Client: What surface does this nanobody cover on its target, a cupin domain protein from Alistipes?

Target: MSRNPLRELRGDPGGESGGVVSADSREARTGSTTIVDTSESWDGTALPSYPAGTPRITILRITIAPGERLAMHRHPVINAGVVLQGELTVVAENGLSKTFSAGSGIVELVNTFHYGENQGTVPVDLVMFYAGGADLPLSVKR

Starting binder: QVQLQESGGGLVQAGGSLRLSCAASGSISSSDMMGWYRQAPGKQREFVAISRSGYPQYAGSVKGRFTISRDNAKNTVYLQMNSLEPEDTAVYYCNVLKRDDDYWGQGTQVTVSA

Predicted starting complex, target first:
């Protein structure tokens, strides 16, 4: 609510001169930048529909220590997030992988087994949003 | 508890079709997830298709060739597999996710000859 979708203003009634909206908006005027906008998970697979029934939103802050690999798992719900620090490598069950840097958005695999891992030397820190339902877990371990 | 019984696997020539069935015993609702995973020799189990409340999701490699369907009255999920390729050769496993309870069948072999 505190940000307006806008791309600069200088008090000129018809002009659009002046500031620039960027990913680091502390130095720019009010605006927005798209981090991700897709109907596919990062591997190009079409996302499923949102769950029927009462929605349940969960947001997790996740930290992965350097050199650590999380267990292989799958998500029955759509989940997406932003890497805040470090580089997250996600490896799907078929061997396909992708690395996400700080500032990058991730739309995670749904129903497909995968794991996340920190191959770097700094902690990975990310925020993940889960679009779930009342009777759905966030993840199912293999 | 839920028990799963797959059927319909077998040997088929490339370009052919098979229909897999998986009947679930026990209490299954239409909002529970039912679907199929497969495991080829030397590979990890991979997602094929899943259905919840009439909305299917398919792996990219099978989209357009495979169709999942479900008969909730019979607690049965089907996988119609058309235009089969040798790369589809695998053991196909039925899966049911009911809340946190993850159920798997014993698997049915599908072999696609060139």
């Amino acid at each position: 609510m505190s940000r307006n979708p806008l791309r600069e203003l200088r008090g000129d009634p018809g002009g659009e001169s002046g500031g620039v909206v960027s990913a680091d908006s502390r130095e720019a005027r009010t605006g927005s930048t798209t981090i991700v906008d897709t109907s596919e998970s990062w591997d190009g697979t079409a996302l499923p529909s949102y769950p029927a029934g009462t929605p349940r939103i969960t947001i997790l802050r996740i930290t992965i220590a350097p050199g650590e690999r999380l267990a292989m798992h799958r998500h029955p719900v759509i989940n997406a997030g932003v890497v805040l620090q470090g580089e997250l490598t996600v490896v799907a069950e078929n061997g396909l992988s992708k690395t996400f840097s700080a500032g990058s958005g991730i739309v995670e695999l749904v129903n497909t087994f995968h794991y996340g891992e920190n191959q770097g030397t700094v902690p990975v820190d990310l925020v993940m949003f889960y679009a779930g339902g009342a009777d759905l877990p966030l993840s199912v371990k293999r | 508890q839920v028990q799963l019984q797959e059927s319909g696997g077998g040997l088929v020539q490339a370009g052919g079709s098979l229909r897999l069935s998986c009947a679930a015993s026990g209490s299954i609702s239409s909002s529970d997830m039912m679907g199929w995973y497969r495991q080829a020799p030397g590979k990890q189990r991979e997602f094929v298709a899943i259905s919840r409340s009439g909305y299917p999701q398919y792996a990219g490699s099978v989209k357009g060739r495979f169709t999942i369907s479900r008969d909730n009255a019979k607690n049965t999920v089907y996988l119609q597999m058309n235009s089969l390729e040798p790369e589809d050769t695998a053991v196909y496993y039925c899966n049911v996710l009911k809340r946190d309870d993850d159920y798997w069948g014993q698997g049915t072999q599908v072999t696609v000859s060139a």

Consultant: Mostly loops, where the target's polar Arg74 and Asn111 accompany nonpolar Pro76, Phe113 and Leu136. Both the binder's framework and its CDR loops make contact. Every structure and outcome here reflects a computer model's reading of the interface, not an experiment. Numbering is sequential along each chain, not an antibody scheme.

Client: The first trial changes binder asparagine 95 to tryptophan and arginine 99 to asparagine, in CDR3. Asn95 hydrogen-bonds to target Arg74, while Arg99 grazes target Asp135 and Pro137. Does that strengthen predicted binding?

Consultant: No, predicted binding gets weaker, with no reliable pose. Tryptophan may be too bulky for a small polar site, though either swap could be responsible. The start remains our working design, the one each trial builds on.

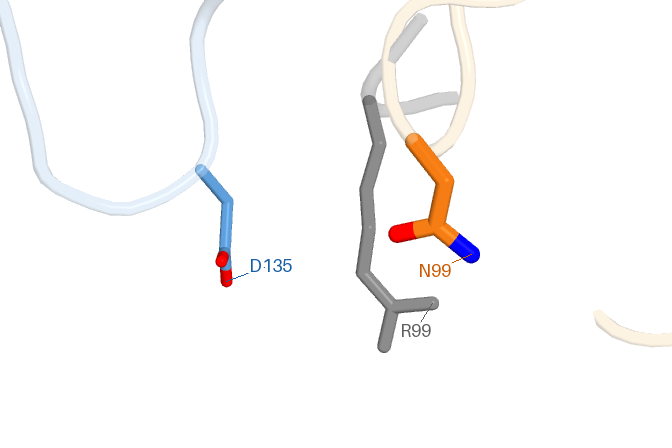
Arginine 99 to asparagine, overlaid on the earlier pose near target Asp135, with the old side chain gray, the new orange and the target blue. The close-ups each come from a single predicted structure, whose polar contacts are dashed; only those that persist from model to model count as bonds in the text.

Client: Binder Ile50 rests against target Asn111, and Leu97 against target Pro76, Pro137 and Val140. Are isoleucine 50 to leucine and leucine 97 to arginine predicted to leave the target bound more firmly?

Consultant: No, less firmly in the prediction, and the binder's placement is uncertain. Putting a charge among those nonpolar residues is a plausible cause.

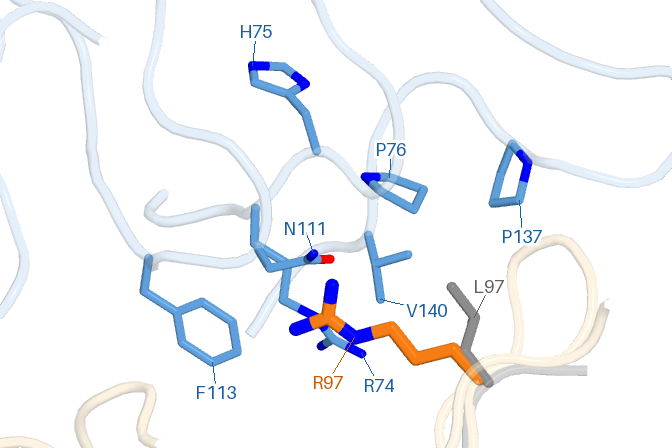
Leucine 97 to arginine, overlaid near target Arg74, Pro76, Pro137 and Val140.

Client: In CDR2, Arg52 lies against target Leu136 and Ser53 brushes target Ala52. Arginine 52 to phenylalanine with serine 53 to tyrosine: gain, loss, or wash?

Consultant: A predicted loss. No dependable pose emerges, so contacts cannot explain it.

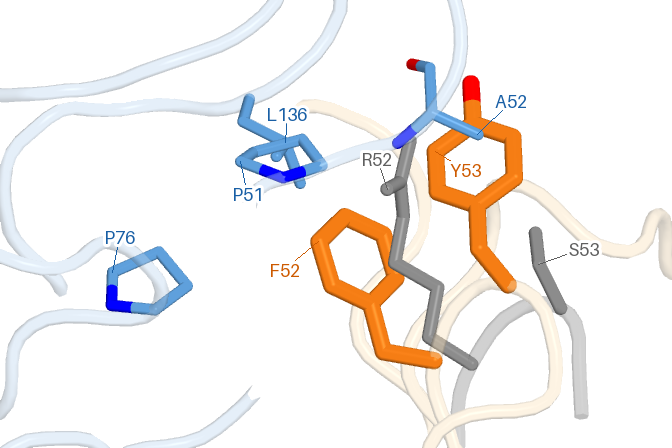
Arginine 52 to phenylalanine and serine 53 to tyrosine, overlaid near target Ala52 and Leu136.

Client: Has modelled binding improved with serine 53 to arginine and proline 56 to isoleucine? The serine only skims target Ala52, and the proline has no lasting contact.

Consultant: Yes, predicted binding improves greatly, and both swaps enter the working design. The new residues make only glancing contacts, but binder Tyr55 gains packing on target Pro48 and a hydrogen bond to target Pro76's backbone, and binder Gln57 reaches target Val110. The benefit may come from resettling CDR2.

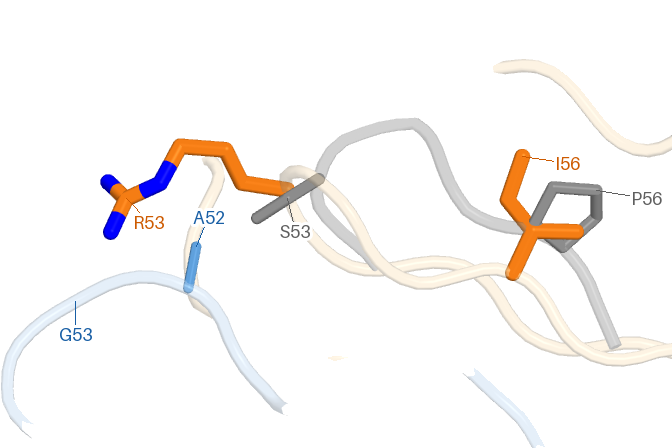
Serine 53 to arginine and proline 56 to isoleucine, with target Ala52 and Gly53.

Client: Do isoleucine 50 to serine and aspartate 102 to tryptophan strengthen computed binding? The isoleucine touches target Asn111; the aspartate forms a salt bridge with target Arg74 and contacts target Val140.

Consultant: No, modelled binding gets far weaker, without a settled pose. Removing both the charge pair and the isoleucine's packing could account for it.

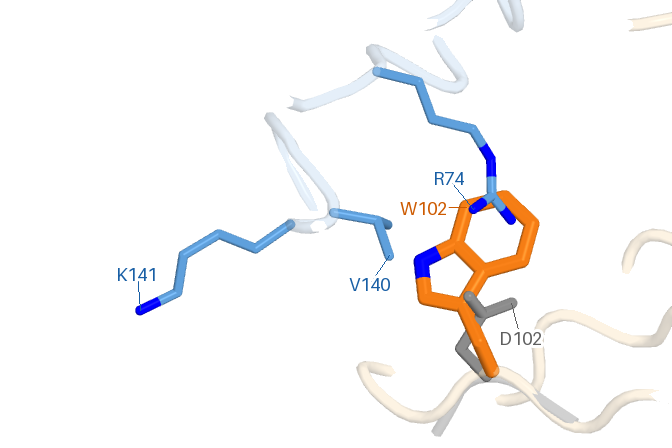
Aspartate 102 to tryptophan, overlaid near target Arg74 and Val140.

Client: Is the target expected to be held more firmly after tyrosine 58 to phenylalanine and aspartate 102 to glycine? The tyrosine grazes target Thr45, and the aspartate pairs with target Arg74.

Consultant: No, far less firmly, as computed, and the pose is unclear. Two large losses now share the removal of binder Asp102, which suggests its salt bridge matters.

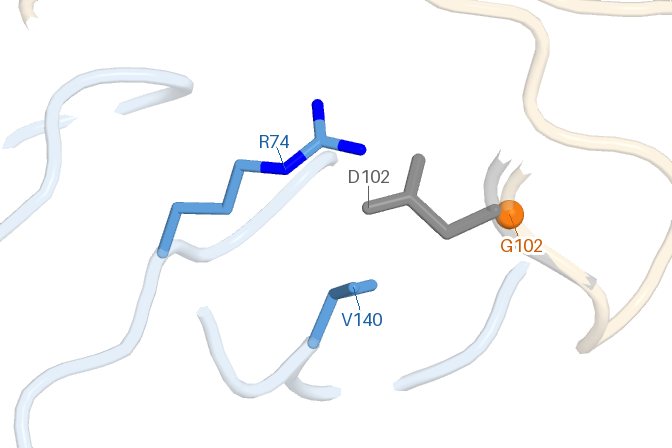
Aspartate 102 to glycine, with target Arg74 and Val140.

Client: Binder Arg53 brushes target Ala52 and Gly53, and binder Gly54 brushes target Ser49 and Tyr50. Arginine 53 to tyrosine plus glycine 54 to threonine: gain, loss, or wash?

Consultant: A modelled loss. The tyrosine does settle against target Ala52, while the threonine finds no steady partner. The loop may need glycine's backbone freedom.

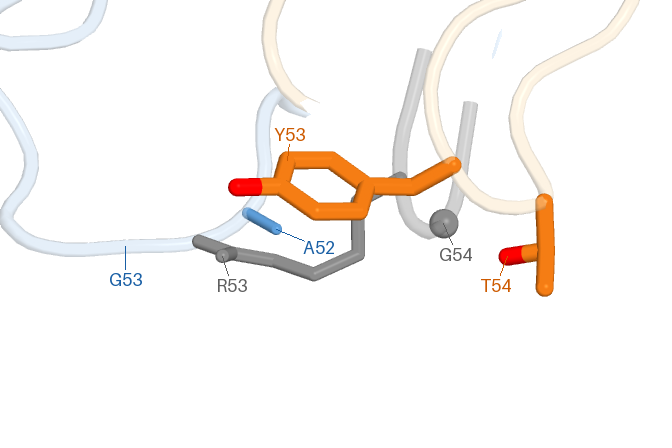
Arginine 53 to tyrosine and glycine 54 to threonine, with target Ala52 and Gly53.

Client: Does modelled binding improve with arginine 53 to serine and glutamine 57 to glutamate? The arginine hardly touches, but the glutamine hydrogen-bonds to the target's Ala46 backbone and Asn111, and packs against its Pro48 and Val110.

Consultant: No, predicted binding declines sharply, leaving no trustworthy pose. Glutamate keeps glutamine's shape but adds a charge and cannot donate side-chain hydrogen bonds, which probably disrupts that network.

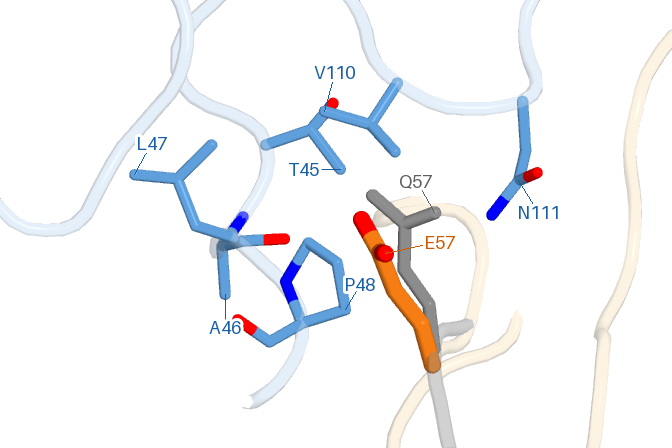
Glutamine 57 to glutamate, overlaid near target Ala46, Pro48, Val110 and Asn111.

Client: Binder Tyr55 lies on the target's Pro48 and Ser49 and hydrogen-bonds to its Pro76 backbone and Asn111; binder Asp102 pairs with target Arg74. Do tyrosine 55 to tryptophan and aspartate 102 to lysine strengthen predicted binding?

Consultant: No, it is expected to be far weaker, and no pose is convincing. Lysine likely repels target Arg74, though the tryptophan's share is unknown.

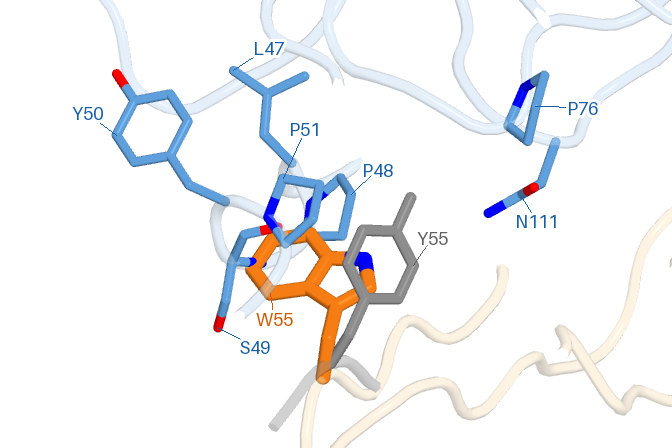
Tyrosine 55 to tryptophan, overlaid near target Pro48, Ser49, Pro76 and Asn111.

Client: Is the modelled hold firmer with arginine 52 to isoleucine and leucine 97 to glutamine? The arginine meets target Leu136, and the leucine target Pro76, Pro137 and Val140.

Consultant: No, the predicted hold is much looser, with no reliable placement. A second polar replacement for binder Leu97 accompanies a loss, hinting that this patch prefers hydrocarbon.

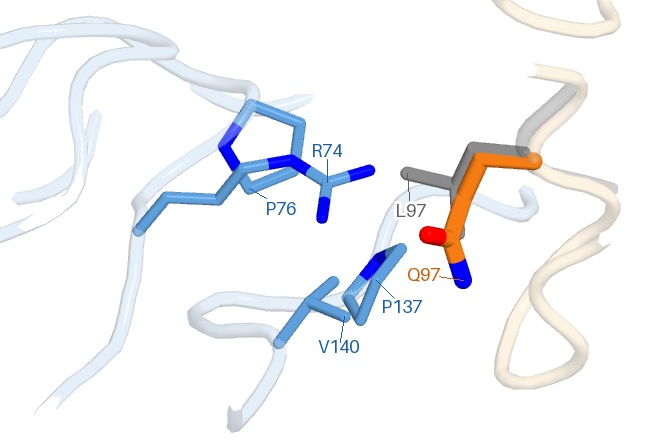
Leucine 97 to glutamine, overlaid near target Pro76, Pro137 and Val140.

Client: Binder Ile50 sits against target Asn111, and Tyr58 skims target Thr45. Isoleucine 50 to leucine with tyrosine 58 to phenylalanine: gain, loss, or wash?

Consultant: A computed loss. Leucine still meets target Asn111, but the framework loses its contacts with target Glu93, and binder Tyr55 its bond to target Pro76. Even conservative swaps may shift how the binder sits.

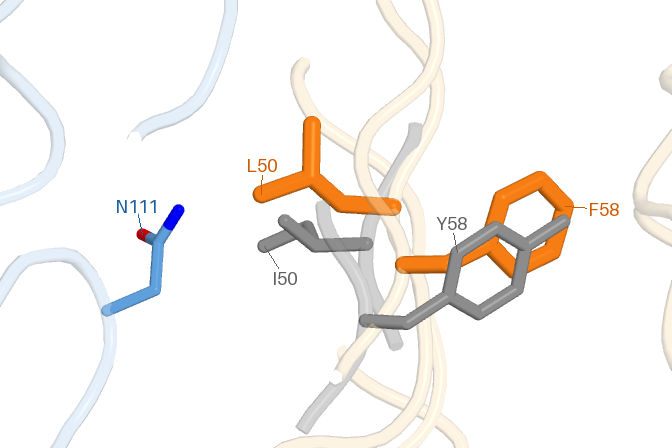
Isoleucine 50 to leucine and tyrosine 58 to phenylalanine, with target Asn111.

Client: Do arginine 53 to leucine and glutamine 57 to arginine improve on the working design? The old arginine grazes target Ala52 and Gly53; the glutamine bonds to target Ala46 and Asn111.

Consultant: No, modelled binding declines steeply, and the pose is unresolved. With either charge at binder position 57 accompanying a large loss, the neutral amide seems to fit best.

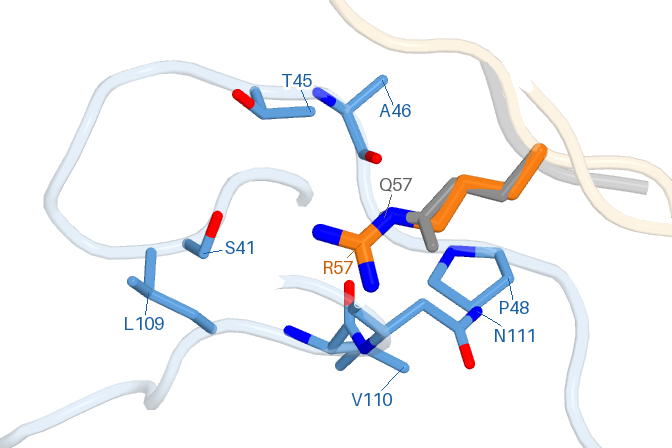
Glutamine 57 to arginine, overlaid near target Ala46, Pro48, Val110 and Asn111.

Client: Do arginine 52 to tyrosine and tyrosine 55 to serine strengthen computed binding? The arginine touches target Leu136, and the old tyrosine target Pro48, Ser49, Pro76 and Asn111.

Consultant: Yes, predicted binding is far stronger, and both join the working design. Binder Tyr52 packs against the target's Pro51, Asp135 and Leu136 and hydrogen-bonds to that aspartate. Binder Ser55 bonds to target Ser49's backbone, and binder Arg53 gains a backbone-to-backbone bond with target Ala52. Relocating the ring may let CDR2 lie closer, outweighing lost framework contacts with target Glu93.

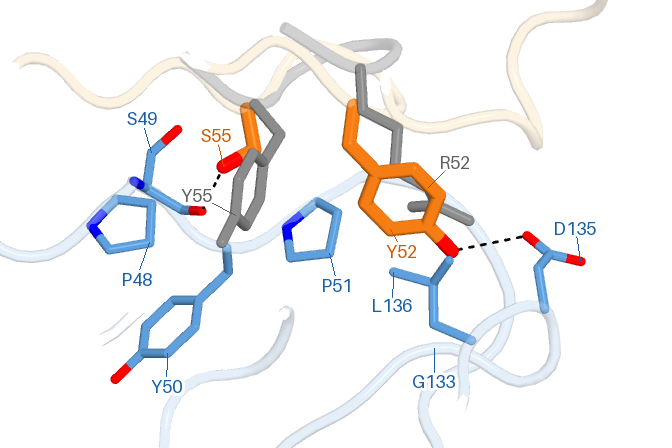
Tyrosine 55 to serine and arginine 52 to tyrosine, with target Ser49, Pro51, Asp135 and Leu136.

Client: Binder Arg53 now also touches target Pro51 and forms a salt bridge with target Asp135, while Arg99 grazes target Asp135 and Pro137. Are arginine 53 to phenylalanine and arginine 99 to histidine expected to hold the target more firmly?

Consultant: No, about as firmly in the prediction, so neither is kept. The salt bridge goes, but phenylalanine retains the backbone bond, histidine meets target Asp135, and framework contacts with target Glu93 return. These changes may cancel.

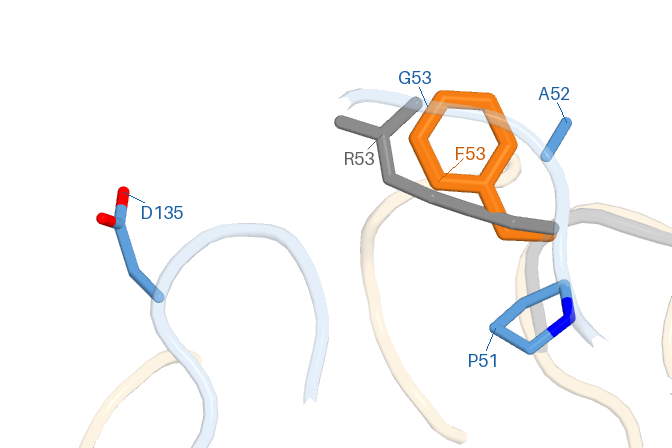
Arginine 53 to phenylalanine, with target Pro51, Ala52, Gly53 and Asp135.

Client: In CDR1, Met33 contacts target Pro76 and Leu136; binder Tyr52 spans target Pro51, Asp135 and Leu136. Methionine 33 to valine with tyrosine 52 to valine: gain, loss, or wash?

Consultant: A large predicted loss. Binder Val33 scarcely reaches the target, and Val52 keeps only target Leu136. Losing the tyrosine's reach and hydroxyl is a likely cause.

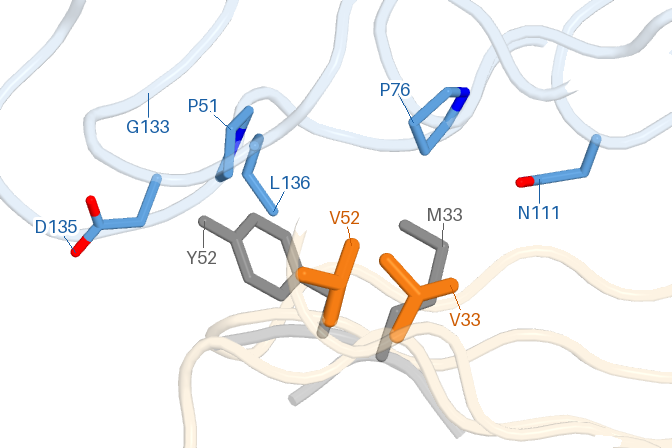
Tyrosine 52 to valine and methionine 33 to valine, with target Pro51, Pro76, Asp135 and Leu136.

Client: Has predicted binding improved with glycine 54 to alanine and arginine 99 to histidine? The glycine skims target Ser49, and the arginine target Asp135 and Pro137.

Consultant: No, computed binding declines greatly. Histidine makes the same faint contacts and alanine no steady ones, but the backbone bond to target Ala52 disappears. Again, a side chain at binder position 54 may distort the loop.

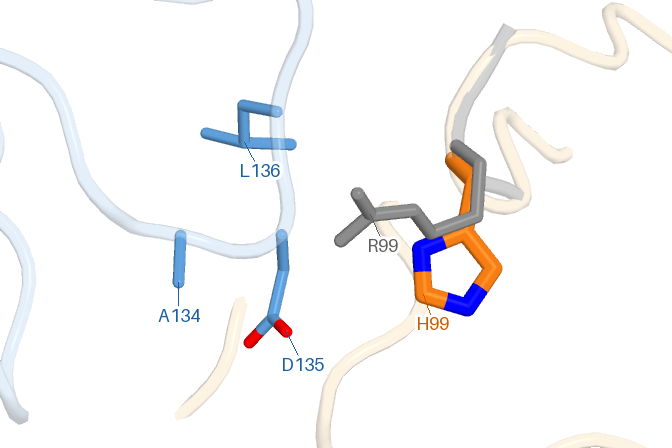
Arginine 99 to histidine, with target Ala134, Asp135 and Leu136.

Client: Do methionine 33 to serine and arginine 53 to tyrosine strengthen modelled binding? The methionine touches target Pro76 and Leu136, and the arginine target Pro51, Ala52 and Asp135.

Consultant: Yes, predicted binding strengthens, and the working design takes both. Serine still meets target Leu136, while tyrosine keeps the backbone bond and lies on target Ala52 and Gly53. Binder Glu46 and Phe47 regain target Glu93, perhaps reflecting better seating, though neither swap can be credited alone.

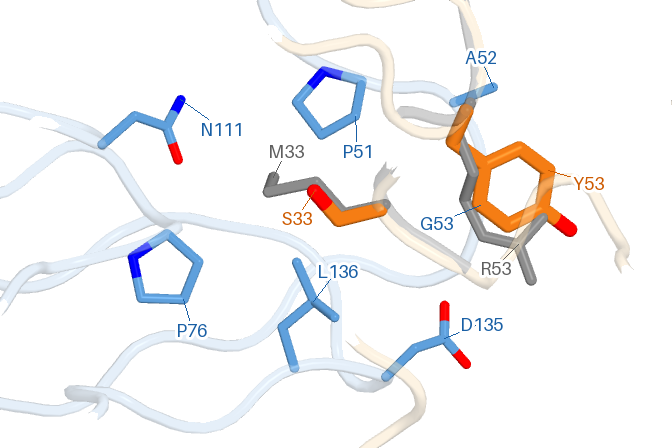
Arginine 53 to tyrosine and methionine 33 to serine, with target Ala52, Gly53, Pro76 and Leu136.

Client: Is the target predicted to be bound more firmly after tyrosine 53 to glycine and isoleucine 56 to threonine? The tyrosine covers target Ala52 and Gly53; the isoleucine brushes target Pro48 and Ser49.

Consultant: No, about as firmly, as modelled, so the working design stands. The ring's packing goes, but glycine preserves the bond to target Ala52, and threonine brushes the same residues. At binder position 53, the backbone may matter more than the side chain.

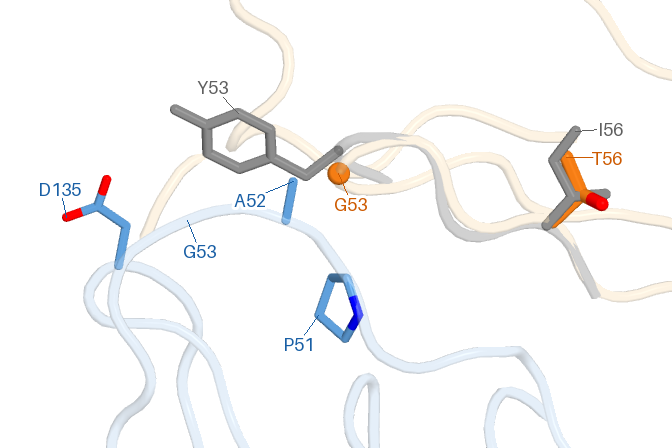
Tyrosine 53 to glycine and isoleucine 56 to threonine, with target Pro51, Ala52 and Gly53.

Client: Which design comes out best overall?

Consultant: The one carrying Ser33, Tyr52, Tyr53, Ser55 and Ile56. It has a confidently modelled interface and is predicted to bind far better than the start.

Final binder: QVQLQESGGGLVQAGGSLRLSCAASGSISSSDSMGWYRQAPGKQREFVAISYYGSIQYAGSVKGRFTISRDNAKNTVYLQMNSLEPEDTAVYYCNVLKRDDDYWGQGTQVTVSA

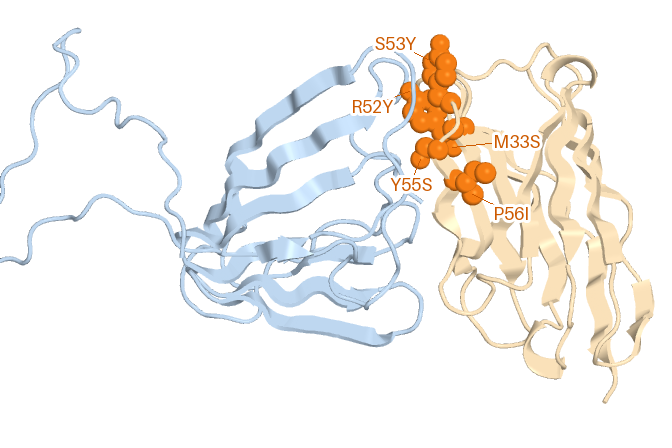
The final complex, with the target pale blue, the binder pale orange and side chains that differ from the start as orange spheres.

Client: So what does this target want from a binder?

Consultant: The predictions favor an acid at binder position 102 facing target Arg74, a nonpolar leucine at 97 against target Pro76, Pro137 and Val140, and a neutral glutamine at 57 bonding to target Ala46 and Asn111. They also favor retaining the binder's Asn95 and Ile50. Its framework aromatics Tyr37, Phe47 and Trp104 cover target Asn111 to Phe113, though no trial varies them.

In CDR2, the predictions favor tyrosine at 52 reaching target Asp135, together with a small serine at 55 and glycine at 54, while position 53 tolerates varied side chains once its backbone bonds to target Ala52. Since the swaps come in pairs, these preferences are inferences. They argue against removing the binder's acid at 102, or placing a charge at 57, a polar group at 97 or a side chain at 54.